Client: My target is a bacterial DUF3253 domain-containing protein: MTALKPTDAQLRDALLAKAAARRPGTTFCPSEVARDLAADWRPLMEPLRHAARELARDGRLRVTQKGGPLDAEVPWQGPIRLSLA

The starting design is a 94-residue minibinder: GLESWLEFKIKTEKEVPEVIEKFYKENYGVNVKDMKNPFDFVKYKQDGKKATVKMFYEDDIERKFLEKDLKEFLKKNGIELLSMRPIEEEVSNQ

How does it sit on the target?

Consultant: Everything I say about structures and binding comes from computed predictions, not measurements. The binder sets acidic side chains against a basic surface. Its Glu3 pairs with target Lys66, its Asp59 and Glu62 with target Arg81, its Asp69 with target Arg35 and Arg42, and its Glu72 with that same Arg42. The binder's first helix and the following loop cover target Trp41 and the loop from Gln77 to Pro79.

Client: What happens with N27D in the first helix and F65E in the second?

Consultant: The mutant ranks far worse, so the starting design stays. Binder Asn27 touched target Trp41 and hydrogen-bonded to Arg42, while binder Phe65 lay against target Glu32 and Arg35. The mutant cannot be placed reliably on the target, so there are no new contacts to interpret.

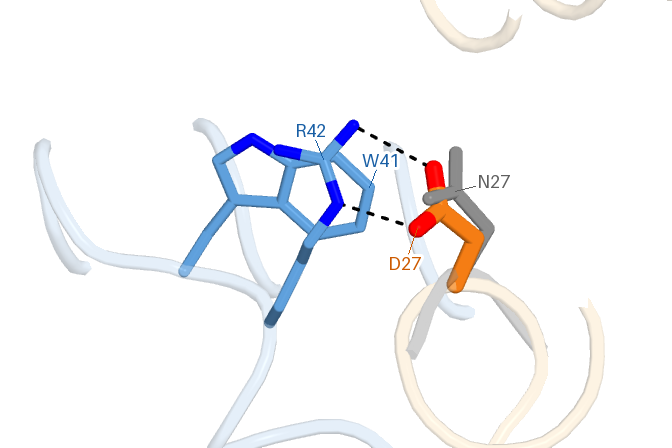
N27D near target Trp41 and Arg42, with the old side chain gray, the new one orange and target residues blue. Each close-up shows one of several predicted models, with close polar atoms joined by dashes; the text counts only contacts that most of the models share.

Client: And I61K with F65Y, both in the second helix?

Consultant: This pair outperforms the start in silico and becomes the best design so far. Binder Ile61 only grazed the target, whereas Lys61 forms a salt bridge with target Glu32, which may outweigh its closeness to the target's positive Lys18 and Arg22. Binder Tyr65 keeps a ring against target Arg35. This mutant alone cannot separate the two edits.

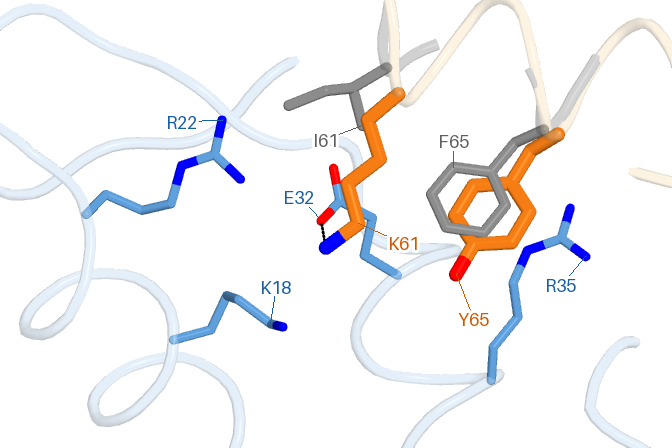
I61K and F65Y with target Lys18, Arg22, Glu32 and Arg35.

Client: What about E26K and N27H in the first helix?

Consultant: The modelled interface deteriorates sharply, and neither is kept. Binder position 26 makes little contact either way, but His27 gives up the hydrogen bond and close fit that Asn27 had with target Arg42. That loss is a plausible cause, though making the binder more positive near an arginine could also hurt.

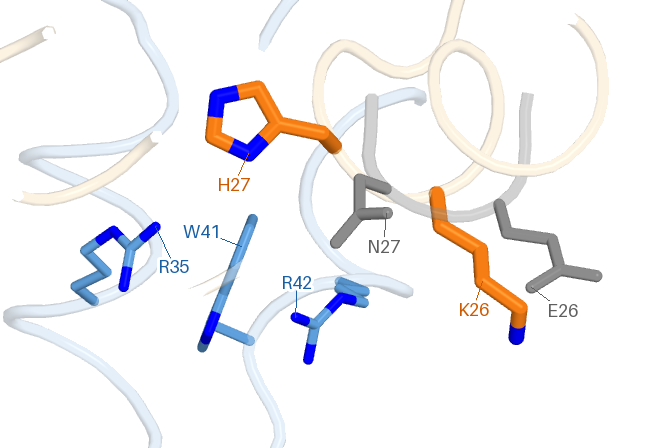
N27H and E26K beside target Arg35, Trp41 and Arg42.

Client: How does the loop edit D40K fare?

Consultant: It is superior by the score and carries forward. Like the aspartate, binder Lys40 rests against target Lys66 and makes a backbone hydrogen bond to it, so the local contacts do not explain the gain. Packing shifts elsewhere, with binder Tyr24 and Tyr28 reaching target Pro79, and binder Phe41 reaching target Gln77.

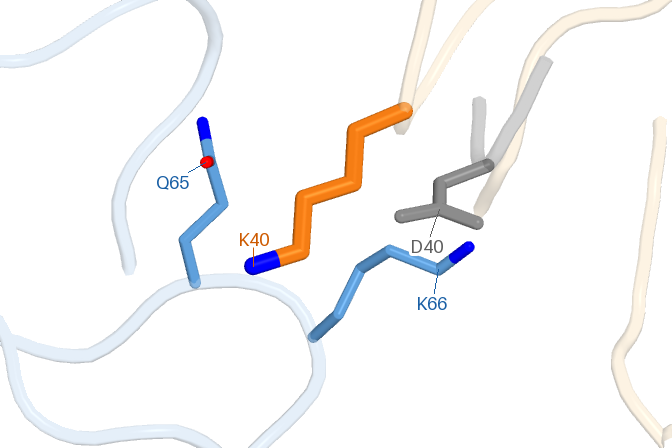
D40K next to target Gln65 and Lys66.

Client: And K36S, a little earlier in the chain?

Consultant: The ranking is essentially unchanged, so Lys36 stays. Neither lysine nor serine at this binder loop position holds a lasting contact with the target, which probably explains the indifference.

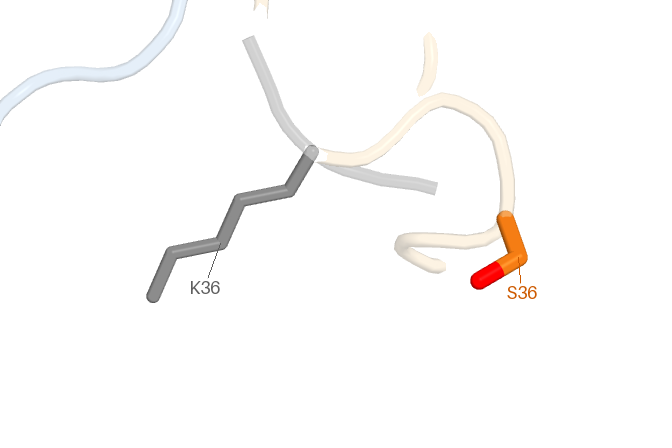
K36S, with the old binder laid onto the new pose and no target residue near enough to draw.

Client: What do G29Y and M35I do in the loop after the first helix?

Consultant: They are predicted to strengthen binding, and both join the best design so far. Binder Gly29 hardly reached the target's helical Met45, Glu46 and Arg49. Tyr29 lies against all three, with a hydrogen bond to Glu46 and a backbone hydrogen bond to Arg49. Binder position 35 has no persistent contact before or after, so the tyrosine looks the likelier contributor.

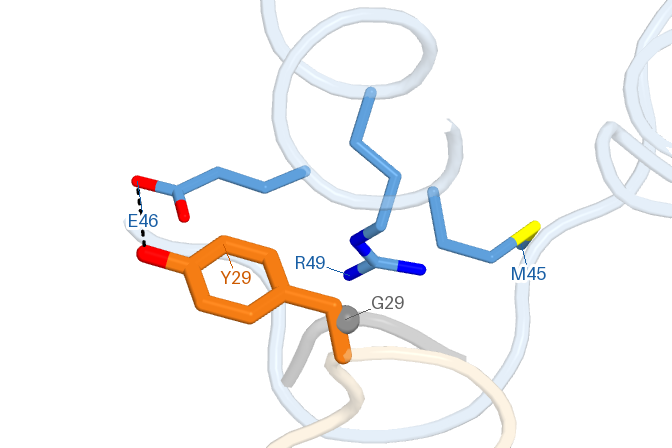
G29Y with target Met45, Glu46 and Arg49.

Client: Suppose the two helices receive Y28V and Y65D?

Consultant: That mutant is far inferior by the score and is dropped. Binder Tyr28 leaned on target Trp41, while Val28 meets target Pro79 instead. Binder Asp65 adds a salt bridge to target Arg35, where the ring used to lie, but binder Tyr29 loses its hold on target Glu46. A new charge pair apparently cannot make up for removing both rings.

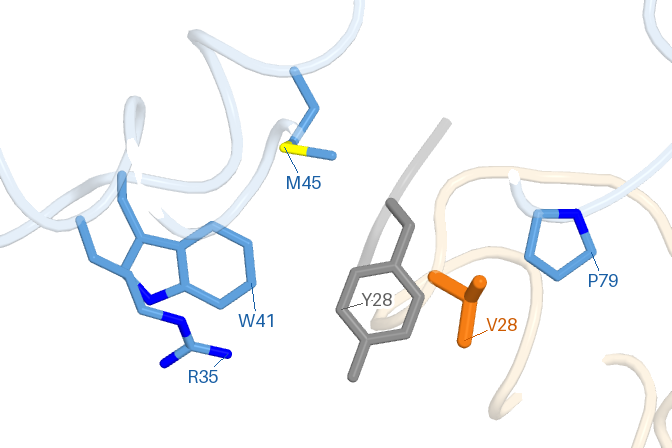
Y28V among target Arg35, Trp41, Met45 and Pro79.

Client: How about E3Y in the first strand with V30N in the loop?

Consultant: It ranks worse, and neither edit stays. Binder Tyr3 touches target Lys66 but cannot form the salt bridge Glu3 made. Binder Val30 sat against target Gly78 and Pro79, whereas the polar Asn30 contacts Gly78 and Arg49. Losing either the charge pair or the nonpolar contact with proline could be responsible.

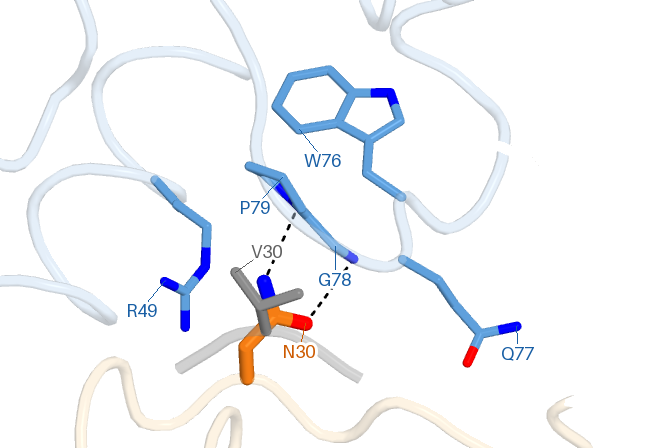
V30N near target Arg49 and the stretch from Trp76 to Pro79.

Client: And Y28M together with Y65H?

Consultant: These underperform badly in silico and are set aside. Binder Met28 trades the tyrosine's contact with target Trp41 for Arg42, Met45, Glu46 and Arg49. Binder His65 stays against target Arg35 and adds a hydrogen bond. Yet binder Tyr29 again loses target Glu46, and binder Asn27 fits less closely against target Arg42, so the new contacts may displace more useful ones.

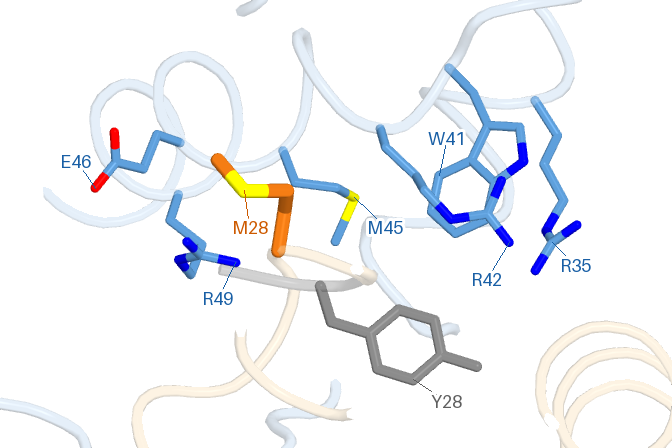
Y28M with target Arg35, Trp41, Arg42, Met45, Glu46 and Arg49.

Client: What if V30L and D69E each add a carbon to a side chain?

Consultant: They are predicted to weaken binding greatly, so both are discarded. Binder Leu30 keeps the valine's contacts and adds target Arg49. In the second helix, binder Glu69 keeps the salt bridges to target Arg35 and Arg42 but leaves Trp41. Binder Tyr29 also loses target Met45 and its hydrogen bond to Glu46. Perhaps the longer side chains disturb a close fit.

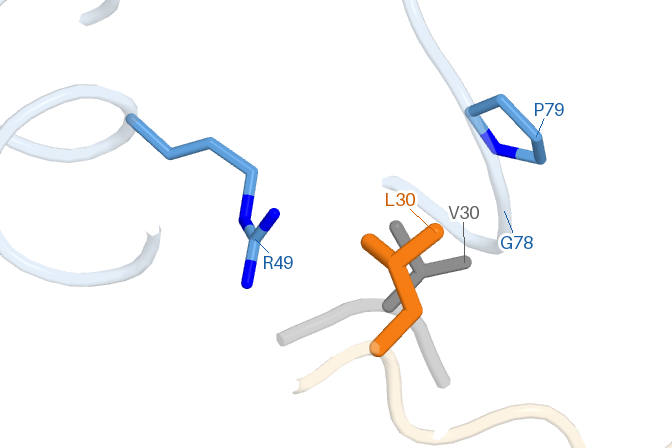
V30L beside target Arg49, Gly78 and Pro79.

Client: What comes of E62S and E72V in the second helix?

Consultant: The modelled interface deteriorates, and both glutamates stay. Binder Ser62 offers target Arg81 a hydrogen bond in place of a salt bridge, and binder Val72 abandons the bridge to target Arg42. Each edit deprives an arginine of an acidic partner, which likely accounts for the decline.

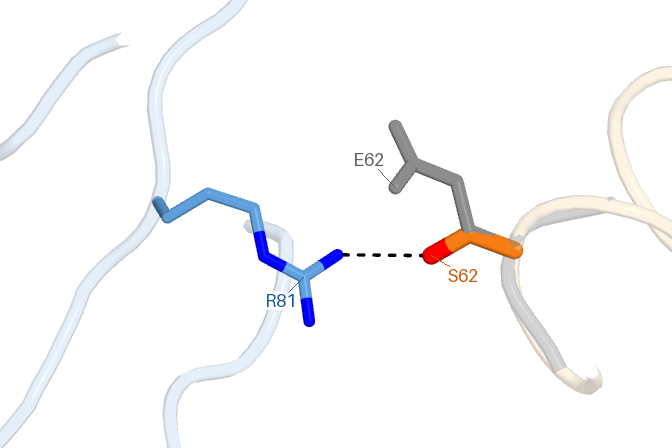
E62S and target Arg81.

Client: What does N27H do by itself?

Consultant: It ranks far worse than the best design so far and is not adopted. The bulkier binder His27 loses the asparagine's hydrogen bond and packing with target Arg42, and only brushes Arg35, Trp41 and Met45. Binder Tyr28 and Asp69 also leave target Trp41, and binder Glu72 loses its bridge to target Arg42. This suggests that Asn27 helps seat the whole patch.

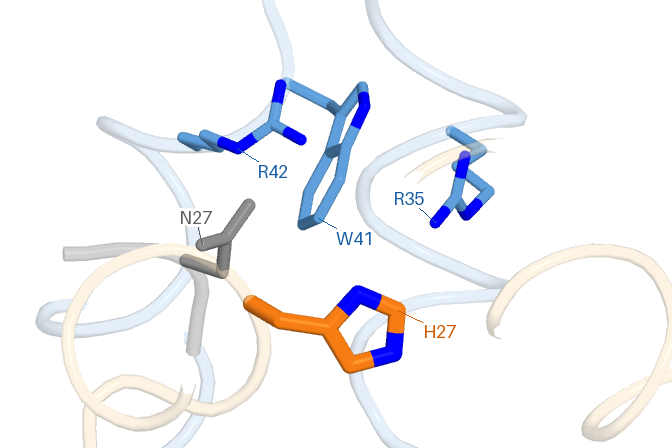
N27H near target Arg35, Trp41 and Arg42.

Client: And restoring two starting residues, with Y29G and Y65F?

Consultant: The mutant is inferior by the score, so both tyrosines remain. Without a side chain, binder Gly29 gives up the hydrogen bonds and most of the contact with target Met45, Glu46 and Arg49. Binder Phe65 still lies against target Arg35, which points to position 29 as the cause.

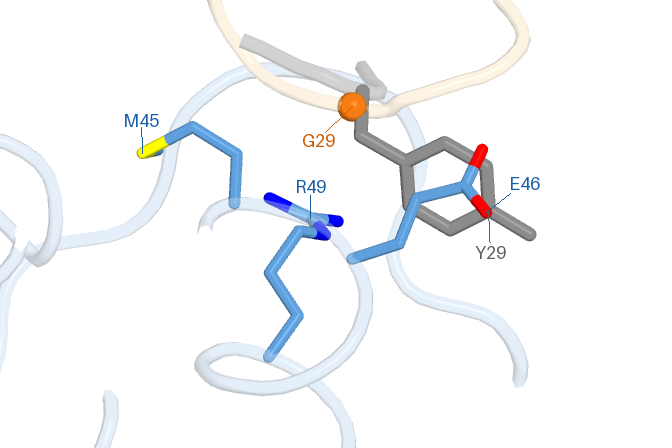
Y29G with target Met45, Glu46 and Arg49.

Client: How does Y65F do alone?

Consultant: It ranks about level, and Tyr65 is retained. Either ring rests on target Arg35, so the hydroxyl seems dispensable. That assigns the previous mutant's loss to Y29G, and suggests that I61K drove the gain when it was paired with F65Y.

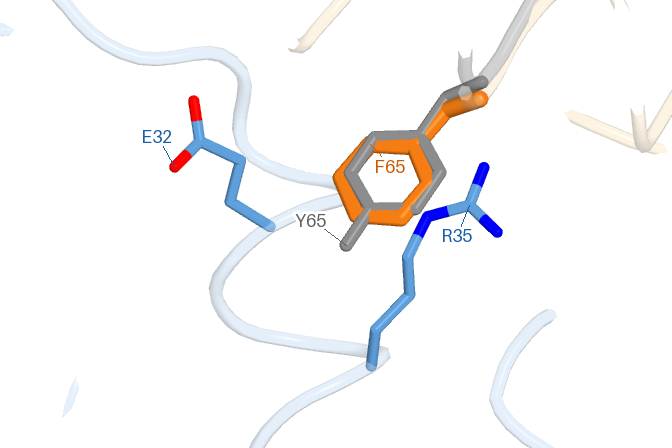
Y65F beside target Glu32 and Arg35.

Client: What about N27E with E72L?

Consultant: Predicted binding weakens greatly, and the pair is rejected. Binder Glu27 forms a salt bridge and a backbone hydrogen bond with target Arg42, but lacks the asparagine's packing there, while binder Leu72 forfeits the existing bridge. Binder Asp69 also leaves target Trp41. How the partners surround Arg42 seems to matter, beyond simply supplying a charge.

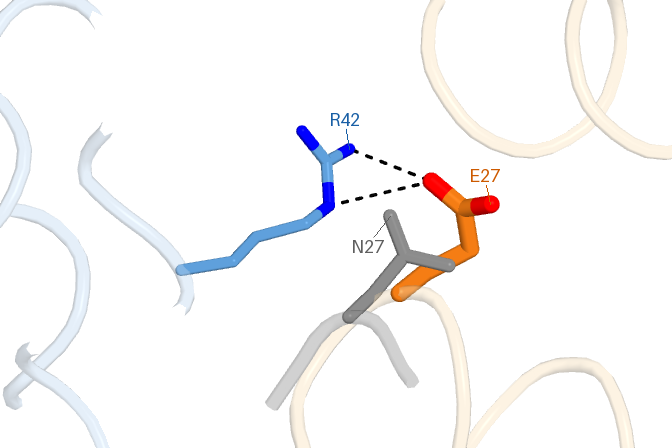
N27E and target Arg42.

Client: And the loop edits V30F and E58W?

Consultant: They underperform by a wide margin in silico and are not kept. Binder Phe30 adds target Arg49 to the valine's contacts. Binder Trp58 spreads over target Gln65, Lys66, Pro79 and Arg81, but sacrifices the glutamate's salt bridge to Arg81. Binder Tyr29 also loses its hydrogen bond to target Glu46. Extra bulk appears a poor exchange for these polar interactions.

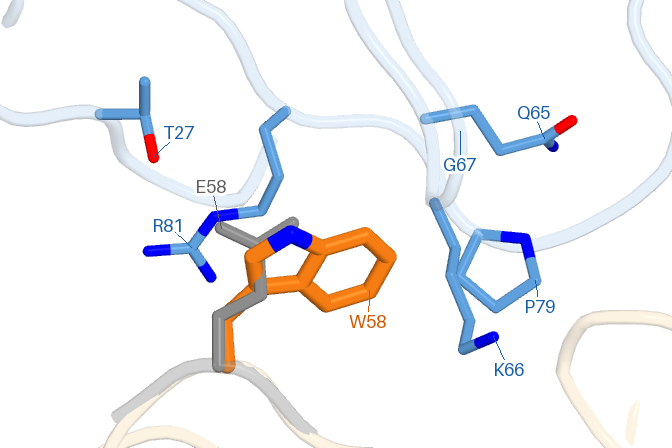
E58W among target Thr27, Gln65, Lys66, Gly67, Pro79 and Arg81.

Client: Which design is best overall?

Consultant: The one carrying G29Y, M35I, D40K, I61K and F65Y. It ranks far better than the start, and its interface is predicted with confidence. Its sequence is: GLESWLEFKIKTEKEVPEVIEKFYKENYYVNVKDIKNPFKFVKYKQDGKKATVKMFYEDDKERKYLEKDLKEFLKKNGIELLSMRPIEEEVSNQ

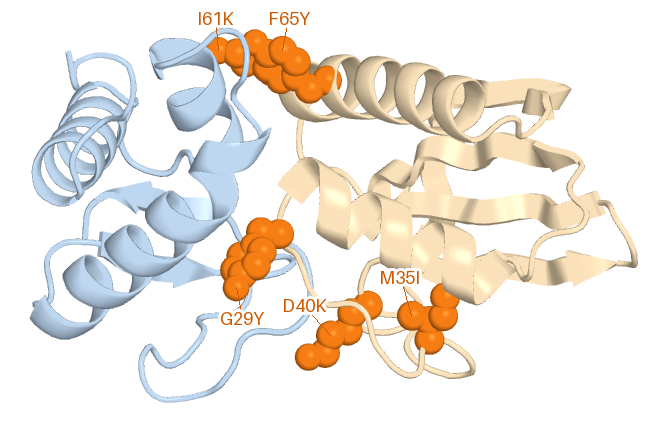
The whole final complex, with the target pale blue, the binder pale orange and side chains that differ from the start as orange spheres.

Client: So what does this target want from a binder?

Consultant: The predictions favor acidic partners for its basic residues: binder Glu3 for target Lys66, binder Glu58, Asp59 and Glu62 for target Arg81, and binder Asp69 and Glu72 around target Arg35 and Arg42. Lysine suits binder position 61, opposite target Glu32, and position 40, for less clear reasons.

They also favor binder Asn27 against target Arg42 and binder Tyr29 across target Met45, Glu46 and Arg49. Either tyrosine or phenylalanine serves at binder position 65. On the weaker evidence of paired edits, they favor keeping binder Tyr28 on target Trp41 and the compact binder Val30 on target Gly78 and Pro79.

They argue against histidine at binder position 27 and glycine at 29. With less certainty, they also argue against acids at 27 or 65, larger side chains at 30 or 69, and trading established salt bridges for bulk.